The target was a lipoyl-binding domain-containing protein from Halobacteria.

Target sequence: MREPGAMTDGTDRAAVTLAEWPDDADADEGVVVNWFAREGAHVDADASLCEVQIEKVSVDVLAPVAGTLTEVVAAEDAEFARGDTLAWISPDAG

Starting binder, a nanobody numbered sequentially along the chain shown: DVQLQESGGGLVQAGGSLRLSCAASGSISSLYSMGWWRQAPGKEREFVARIRKDGDTRLADSVKGRFTISIDSAENTLALQMNRLKPEDTAVYYCFAGDGKKYWGQGTQVTVSS

Backbone model:
């Protein structure tokens, strides 16, 4: 079962993105500071997968669905733009 | 679930040192990423440092050269050595760990007086 806001690329994978950007930030870019899960790990929906910084604000990026974290696209210290995929999840079988 | 407990906080004069420890209920060697963040009253949460299982570390720019993060596998603890402390380092320090799920402790207060 997919949650609202989950994005896929036309394969059976869900994209991990920063869903809500801080309202006061003018920046369209952020940086990944921590991952709390590694490739191959199972994650629950809404689990905090990583922490990012946008300007001086730290925000948790949450898993859109439960599944296996199959690929980390933006590693720690990577910069990313608004809308970029940070990782991919293979959702649990329904 | 992993339970984390911080210790080692206290009051210290500017320029002094403190060593924080974080004890884990399970084997710390099985965790993916471990580290510290802090929060001062009225401020946003700030990343401080993390160390990975393979020993790779990252420190925030504000603490580089002053803080060192390490794991003591024999004691099953995560440590943060804080040197040359400044009043702006005053905060509650929380350790965190990840294994597909984020855990963090209750925090320990560090107060640096001028």
């Amino acid at each position: 079962m997919r949650e609202p806001g989950a994005m896929t690329d036309g394969t059976d994978r869900a994209a991990v993105t920063l869903a809500e950007w801080p309202d006061d930030a003018d920046a369209d870019e952020g940086v990944v500071v921590n991952w709390f899960a590694r490739e191959g790990a199972h994650v629950d929906a809404d689990a905090s997968l990583c922490e990012v910084q946008i300007e001086k604000v730290s925000v948790d990026v949450l898993a859109p669905v439960a599944g296996t974290l199959t690929e980390v696209v933006a590693a720690e210290d990577a910069e990313f733009a608004r809308g970029d995929t940070l990782a991919w999840i293979s959702p649990d079988a329904g | 679930d992993v339970q984390l407990q911080e210790s080692g906080g206290g009051l210290v004069q500017a320029g002094g040192s403190l060593r924080l420890s974080c004890a884990a209920s399970g084997s710390i060697s099985s965790l993916y990423s471990m580290g510290w963040w802090r929060q001062a009253p009225g401020k946003e949460r700030e990343f401080v440092a993390r160390i990975r299982k393979d020993g790779d570390t990252r420190l925030a720019d504000s603490v580089k050269g002053r803080f060192t993060i390490s794991i003591d596998s024999a004691e099953n603890t995560l440590a943060l050595q804080m040197n040359r402390l400044k009043p702006e380092d005053t905060a509650v320090y929380y350790c965190f760990a990840g294994d597909g799920k984020k855990y963090w402790g209750q925090g320990t207060q560090v107060t640096v007086s001028s």

Structures and binding effects alike were computed here, not measured, and should be read as inferences rather than observations.

### Candidate 1: Asp99 to Gly

The first change was aspartate 99 to glycine in CDR3. It was expected to reduce affinity greatly, so the starting design remained the parent sequence. In the parent, the backbone of the binder's Asp99 hydrogen-bonded with the backbone of target Phe36. With glycine, the model no longer settled on a dependable placement of the binder, so no replacement contact could be read. Glycine can also form backbone hydrogen bonds, so the likelier problem was its flexibility, which may have loosened the loop.

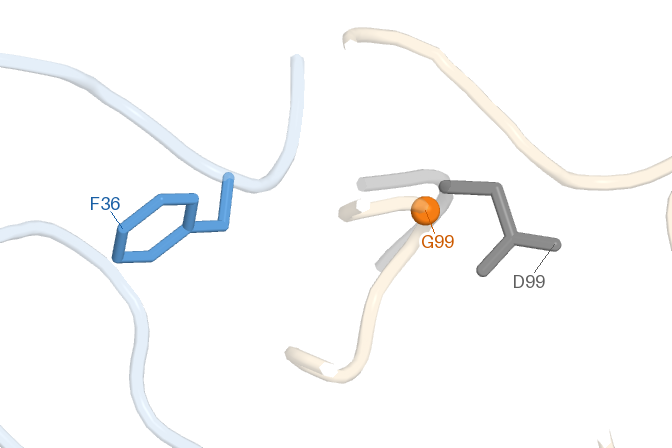
Close-up of aspartate 99 to glycine, with the old side chain in gray, the new residue in orange and target Phe36 in blue. Only one of the repeated predictions is pictured each time, with dashes for its possible hydrogen bonds; the text goes by what most predictions agree on, which may be fewer bonds.

### Candidate 2: Tyr32 to Lys

The next change was tyrosine 32 to lysine in CDR1. The modelled interaction became much weaker, and the parent sequence stayed the same. Tyr32 of the binder had lain against target Phe36, Ala37 and Arg38, covering a mostly nonpolar patch with an arginine at its edge. The lysine variant gave no reliable binding arrangement. A plausible reason is that lysine lost the aromatic surface and brought a positive charge close to the target's own Arg38.

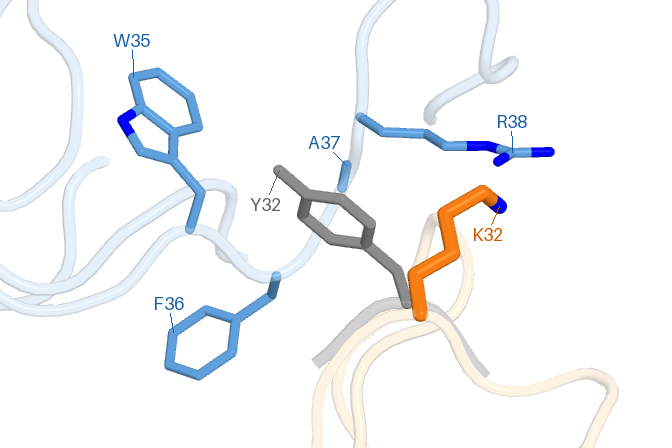
Close-up of tyrosine 32 to lysine, laid onto the pose of the earlier design, with target Trp35, Phe36, Ala37 and Arg38.

### Candidate 3: Arg58 to Lys and Lys102 to Asn

Two changes came together: arginine 58 to lysine in CDR2 and lysine 102 to asparagine in CDR3. The pair was predicted to enhance affinity, and both were carried forward in a new parent sequence.

The binder's Arg58 had packed against target Val33 and formed a salt bridge with target Asp77. Lys58 kept the salt bridge, and its side chain hydrogen-bonded to the backbone of Val33. At position 102, lysine had packed on target Phe36 and Ser48 and paired with target Asp60. Asn102 gave these up for a side-chain hydrogen bond to the backbone of Ser48.

Elsewhere, binder Trp37 gained a hydrogen bond to target Glu51, Asp99 a salt bridge with target Arg38, and Lys101 packing against target Asp44. Binder Phe96 stopped packing on target Asn34, and Gly100 lost its backbone hydrogen bond with target Phe36. The new polar contacts may have outweighed the losses, but the test could not divide the credit between the two changes.

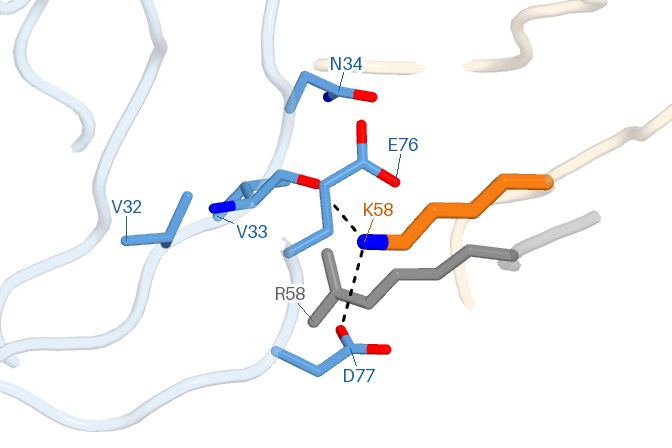
Close-up of arginine 58 to lysine, with target Val32, Val33, Asn34, Glu76 and Asp77.

### Candidate 4: Ser33 to Ile

The change was serine 33 to isoleucine in CDR1. It was expected to enhance affinity by a large margin, and Ile33 joined the parent sequence. Ser33 of the binder had made only marginal contact with target Trp35, whereas Ile33 packed against target Phe36. The likely benefit was hydrophobic: a small polar side chain gave way to a larger nonpolar one beside an aromatic residue. Binder Arg50 also gained a hydrogen bond to target Asn34, and Asn102 began packing on target Ser48.

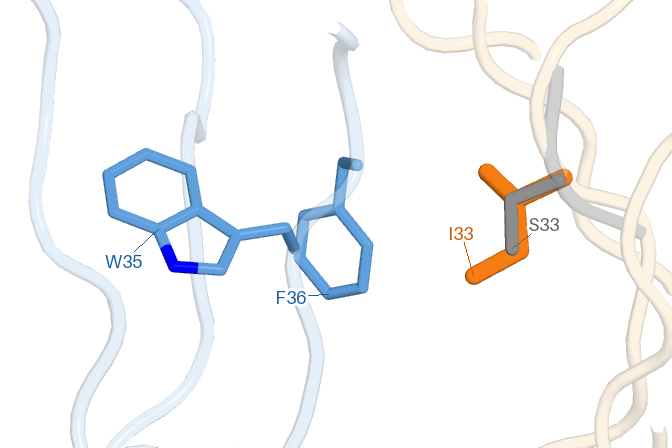
Close-up of serine 33 to isoleucine, with target Trp35 and Phe36.

### Candidate 5: Arg52 to Phe

The change was arginine 52 to phenylalanine in CDR2. The modelled interaction was essentially unchanged, so the parent sequence kept Arg52. That arginine formed a salt bridge with target Glu76; Phe52 instead packed on target Ala37 and Arg38. The newcomer seemed to displace a neighbor, since binder Tyr32 lost its packing on Trp35, Phe36 and Arg38 of the target and moved onto Ala41. Binder Asp54 gained a salt bridge with target Arg38, and Lys58 packed on target Glu76. The gains and losses plausibly offset each other.

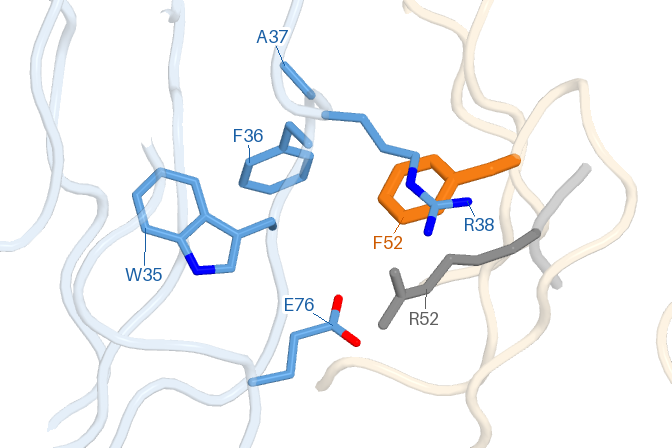
Close-up of arginine 52 to phenylalanine, with target Trp35, Phe36, Ala37, Arg38 and Glu76.

### Candidate 6: Asn102 to Leu

The change was asparagine 102 to leucine in CDR3. It was predicted to reduce affinity, and Asn102 was retained in the parent sequence. Leu102 packed on target Phe36 and Ser48, but it could not replace the side-chain hydrogen bond that the binder's Asn102 made to the backbone of Ser48. Other contacts shifted too: binder Gly100 lost a backbone hydrogen bond with target Asp44, Lys101 stopped packing on that same aspartate, and Arg45 gained a salt bridge with target Glu51. Added nonpolar contact apparently did not repay the lost polar ones.

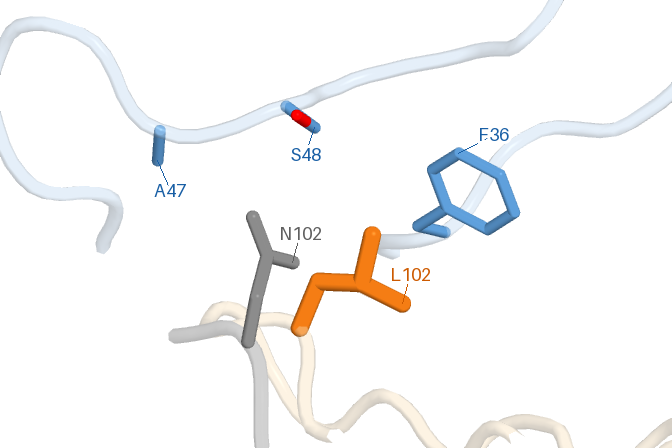
Close-up of asparagine 102 to leucine, with target Phe36, Ala47 and Ser48.

### Candidate 7: Phe96 to Val

The change was phenylalanine 96 to valine in CDR3. The modelled interaction grew weaker, and the parent sequence was not altered. Binder Phe96 had packed against target Phe36, but Val96 held no lasting contact with the target. Valine is smaller and not aromatic, so it probably could not fill the same space. Packing by binder Lys101 on target Asp44 and by Asn102 on target Ser48 also disappeared.

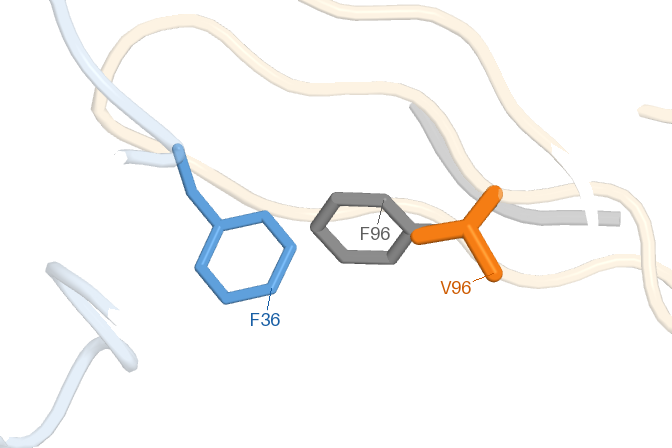
Close-up of phenylalanine 96 to valine, with target Phe36.

### Candidate 8: Lys101 to Arg

The change was lysine 101 to arginine in CDR3. Predicted affinity hardly moved, and the parent sequence kept lysine. Both side chains packed against target Asp44. Since both are long and positively charged, either probably suited this acidic neighbor.

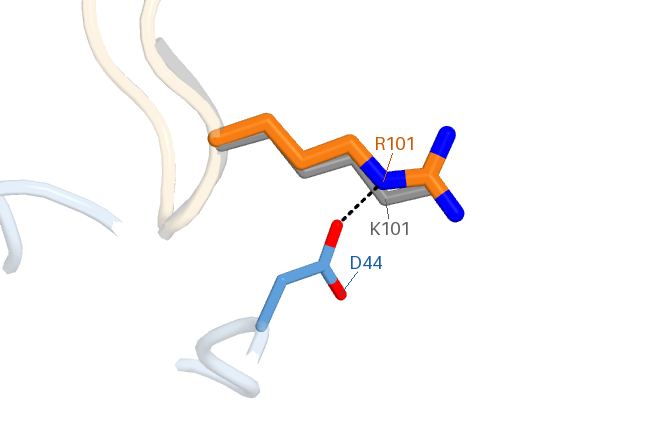
Close-up of lysine 101 to arginine, with target Asp44.

### Candidate 9: Ile33 to Ala and Phe96 to Asp

This candidate combined isoleucine 33 to alanine in CDR1 with phenylalanine 96 to aspartate in CDR3. Together they were expected to reduce affinity severely, so neither entered the parent sequence. Binder Ile33 and Phe96 had both packed on target Phe36. In the double variant the model found no trustworthy placement. Trimming one nonpolar side chain and putting a charge in place of the other probably stripped the cover from Phe36, though the share owed to each change is unknown.

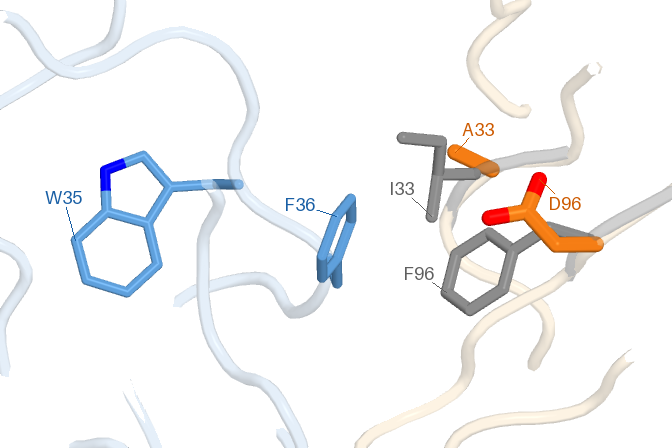
Close-up of isoleucine 33 to alanine and phenylalanine 96 to aspartate, laid onto the pose of the earlier design, with target Trp35 and Phe36.

### Candidate 10: Asp99 to Asn

The change was asparagine for aspartate at position 99, in CDR3. The modelled interaction stayed about as strong, and the parent sequence kept aspartate. By this stage the binder's Asp99 only grazed target Phe36, Ala41 and His42. Asn99 formed a backbone hydrogen bond with the backbone of Phe36 and a side-chain hydrogen bond to the backbone of target Arg38, while binder Asn102 lost its packing on target Ser48. A negative charge therefore seemed unnecessary here, and the new hydrogen bonds brought no clear net gain.

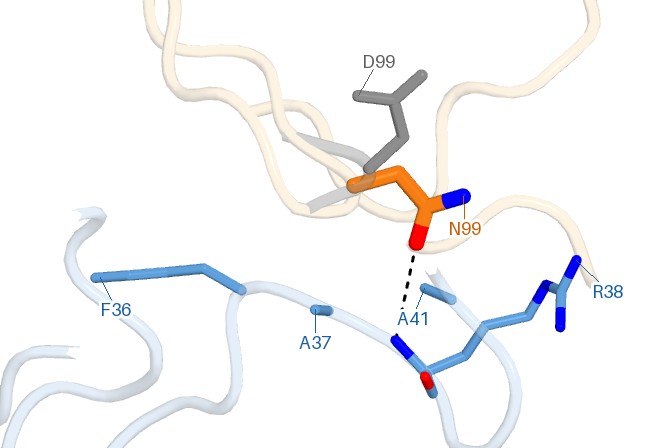
Close-up of aspartate 99 to asparagine, with target Phe36, Ala37, Arg38 and Ala41.

### Candidate 11: Phe96 to Trp and Lys101 to Met

Two CDR3 changes were paired: phenylalanine 96 to tryptophan and lysine 101 to methionine. The combination was predicted to weaken binding greatly, and the parent sequence stood. Trp96 still packed on target Phe36, but Met101 made only slight contact with target Asp44, where the binder's lysine had packed.

Binder Tyr32 also lost its packing on target Trp35, Trp37 its hydrogen bond to target Glu51, and Asn102 its hydrogen bond to the backbone of target Ser48. New contacts, Phe47 packing on Glu51 and an Arg52 side-chain hydrogen bond to the backbone of Trp35, did not make up for this. Tryptophan's bulk and methionine's missing charge are both possible causes, and the pair did not separate them.

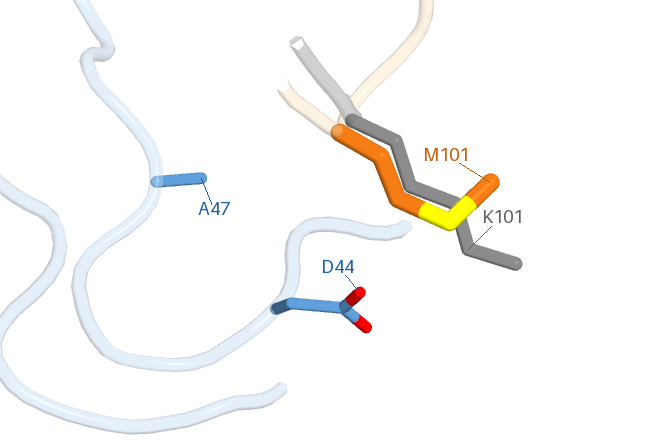
Close-up of lysine 101 to methionine, with target Asp44 and Ala47.

### Candidate 12: Asn102 to Asp

The change was asparagine 102 to aspartate in CDR3. It was expected to reduce affinity, and asparagine stayed in the parent sequence. The contacts do not explain this: Asp102 kept the hydrogen bond to the backbone of target Ser48 and the packing on that residue, and added a hydrogen bond to the serine side chain. One possible reason is the new negative charge, given the acidic residues at this target site.

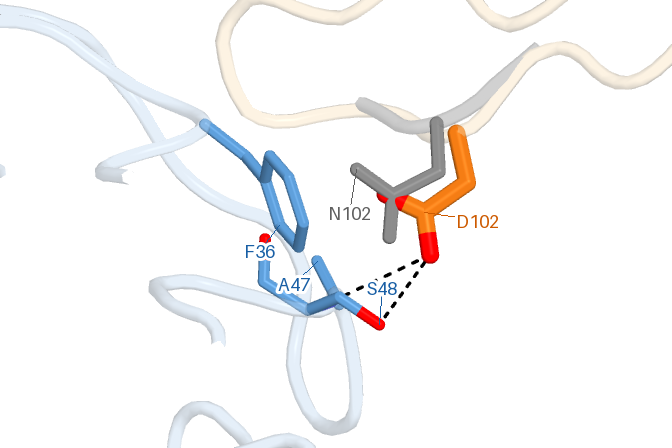
Close-up of asparagine 102 to aspartate, with target Phe36, Ala47 and Ser48.

### Candidate 13: Arg50 to Tyr and Arg52 to Asn

Two CDR2 changes were made at once: arginine 50 to tyrosine and arginine 52 to asparagine. The modelled interaction became far weaker, and both arginines stayed in the parent sequence. Binder Arg50 had hydrogen-bonded to target Asn34 and formed a salt bridge with target Glu76, which Arg52 also engaged. No dependable pose emerged for the variant. Removing two positive charges facing Glu76 is a likely cause, but this candidate alone did not show which arginine mattered more.

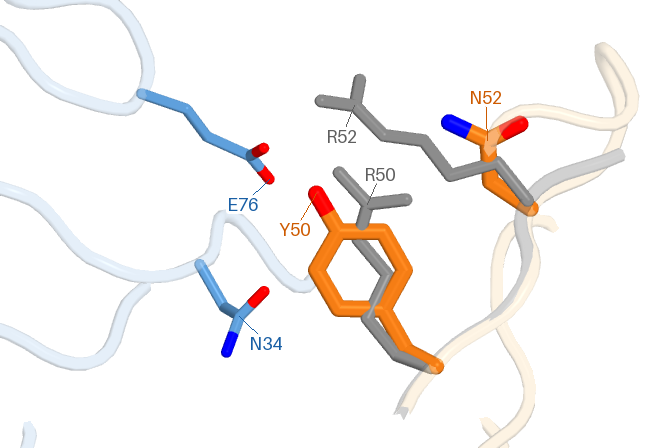
Close-up of arginine 50 to tyrosine and arginine 52 to asparagine, laid onto the pose of the earlier design, with target Asn34 and Glu76.

### Candidate 14: Arg50 to Thr

The change was arginine 50 to threonine, on its own. It was predicted to reduce affinity drastically, leaving the parent sequence as it was. Thr50 preserved the hydrogen bond to target Asn34 but lost the salt bridge between the binder's arginine and target Glu76. Binder Asn102 also stopped packing on target Ser48. The missing positive charge was the most probable reason, as threonine is both short and neutral.

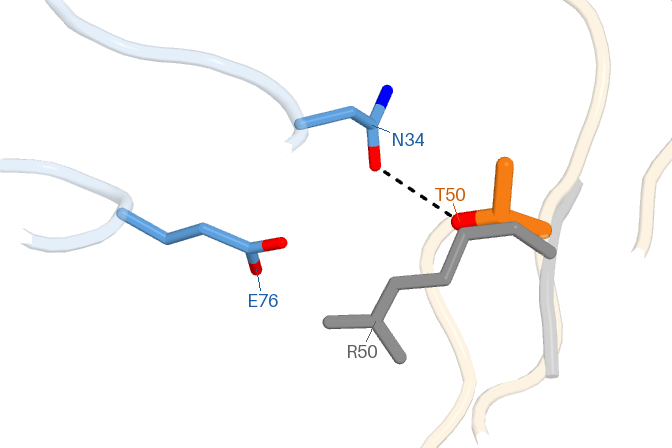
Close-up of arginine 50 to threonine, with target Asn34 and Glu76.

### Candidate 15: Tyr32 to Gly and Ile33 to Tyr

This candidate joined tyrosine 32 to glycine with isoleucine 33 to tyrosine, both in CDR1. Affinity was expected to fall sharply, and the parent sequence kept both original residues. Binder Tyr32 had packed across target Trp35, Phe36, Ala37 and Arg38, with Ile33 beside it on Phe36. The variant yielded no binding arrangement that could be relied on. An aromatic ring at position 33 evidently did not stand in for the one removed from position 32, although the two effects were not separated.

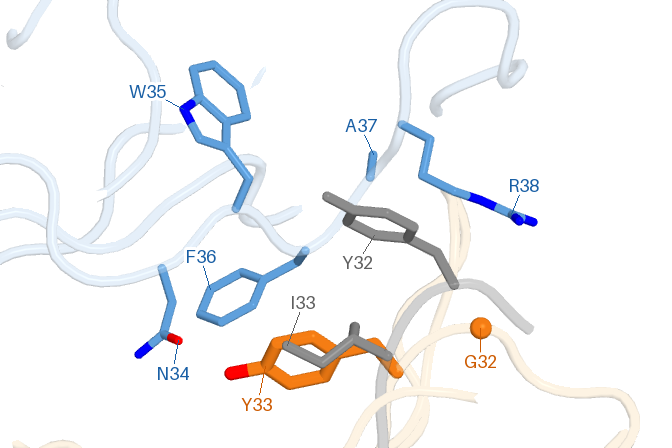
Close-up of tyrosine 32 to glycine and isoleucine 33 to tyrosine, with target Asn34, Trp35, Phe36, Ala37 and Arg38.

### Candidate 16: Lys53 to Asp

The change was lysine 53 to aspartate in CDR2. It was predicted to enhance affinity, and Asp53 passed into a new parent sequence. The binder's Lys53 had no stable target contact, and in the starting design it had sat near the like-charged Arg38 of the target. Asp53 formed a salt bridge with that arginine. Replacing potential repulsion with attraction probably accounts for the gain, which came despite the loss of a backbone hydrogen bond between binder Gly100 and target Asp44.

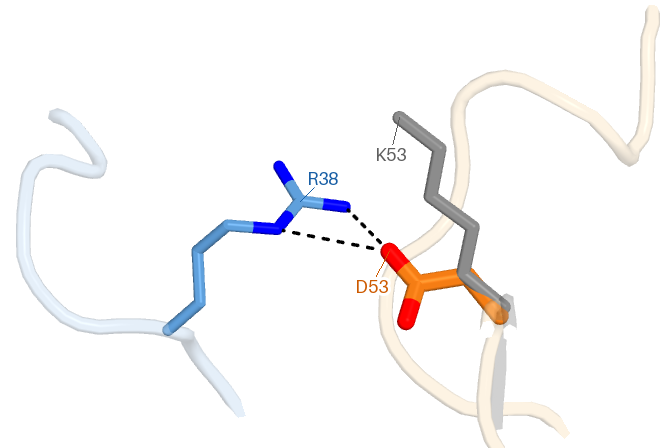
Close-up of lysine 53 to aspartate, with target Arg38.

### Candidate 17: Arg52 to Phe

Arginine 52 to phenylalanine was tried again, now alongside Asp53. Once more there was no clear change in predicted affinity, and Arg52 remained in the parent sequence. Phe52 packed on target Trp35, Phe36, Ala37 and Arg38, giving up the arginine's salt bridge with target Glu76. Binder Tyr32 was again shifted off Trp35, Phe36 and Arg38; it packed on target Ala41 and hydrogen-bonded through its side chain to the backbone of target His42. Binder Phe47 also packed on target Val33. Phe52 seemed largely to take over surface that Tyr32 already covered.

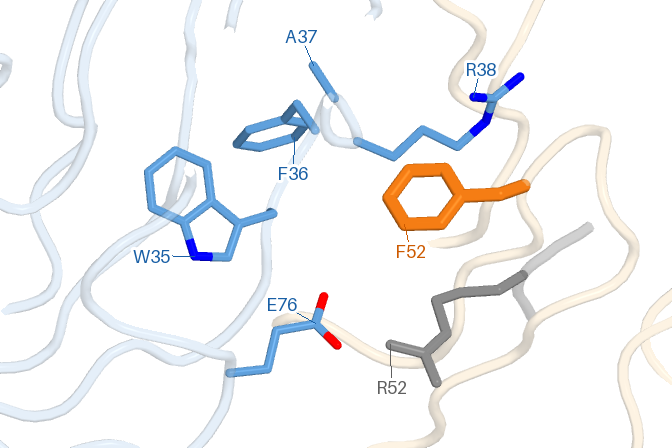
Close-up of arginine 52 to phenylalanine in the later parent sequence, with target Trp35, Phe36, Ala37, Arg38 and Glu76.

### Candidate 18: Thr57 to Ile and Asn102 to Leu

The changes were threonine 57 to isoleucine in CDR2 and asparagine 102 to leucine in CDR3. The modelled interaction weakened, and the parent sequence was left unchanged. Neither Thr57 nor Ile57 held a steady contact with the target. Leu102 packed on target Phe36 and Ser48 but again lost the side-chain hydrogen bond to the backbone of Ser48. Binder Ile33 gained packing on target Asn34, Phe47 on target Val33, and Arg45 a salt bridge with target Glu51. The decline matched that of leucine 102 alone, though a contribution from Ile57 cannot be excluded.

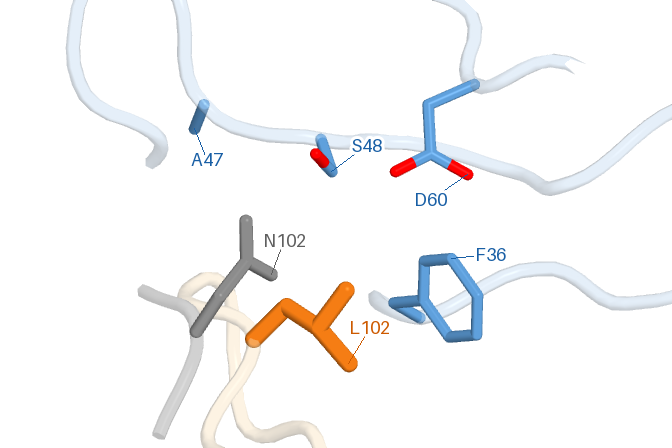
Close-up of asparagine 102 to leucine, with target Phe36, Ala47, Ser48 and Asp60.

### Final sequence

The best design was the parent sequence left by candidate 16, carrying Ile33, Asp53, Lys58 and Asn102. It was predicted to bind much more strongly than the starting design, with a confidently modelled interface.

Final binder sequence: DVQLQESGGGLVQAGGSLRLSCAASGSISSLYIMGWWRQAPGKEREFVARIRDDGDTKLADSVKGRFTISIDSAENTLALQMNRLKPEDTAVYYCFAGDGKNYWGQGTQVTVSS

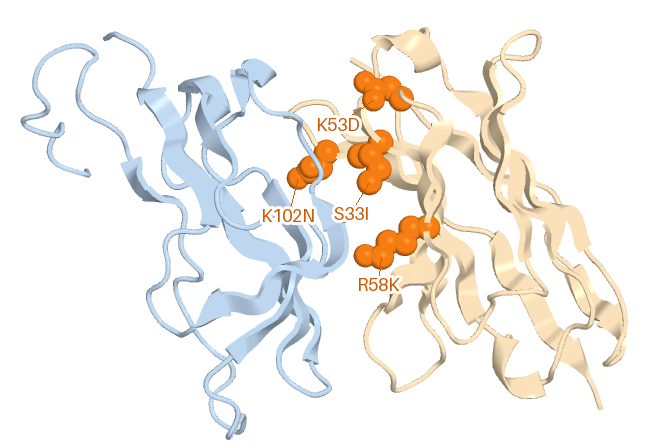
The whole final complex, with the target in pale blue, the binder in pale orange and the side chains that differ from the start shown as orange spheres.

### What this target wants from a binder

The predictions favored nonpolar and aromatic cover over target Phe36. Tyrosine at binder position 32, isoleucine at 33 and phenylalanine at 96 supplied it. Isoleucine clearly surpassed serine at 33, and valine fell short at 96. Lysine at 32 was strongly disfavored, while the other replacements at these three positions were tested only in pairs.

Charge had to match its surroundings. Arg50 faced target Glu76, and losing its positive charge was costly in the models. Arg52 faced the same glutamate but could be exchanged for phenylalanine without clear gain or loss. Aspartate at 53 suited target Arg38. Lysine or arginine served equally at 101, beside target Asp44. Lysine at 58 met target Asp77 and Val33, but its benefit over arginine was never separated from the change at 102.

Position 102 favored asparagine, a neutral polar side chain able to reach the backbone of target Ser48, over leucine or aspartate. Position 99 tolerated aspartate or asparagine but not glycine.

The predictions therefore advised against stripping the cover from Phe36, removing positive charge opposite Glu76, placing positive charge near Arg38, or trading the polar contact at Ser48 for greasy bulk.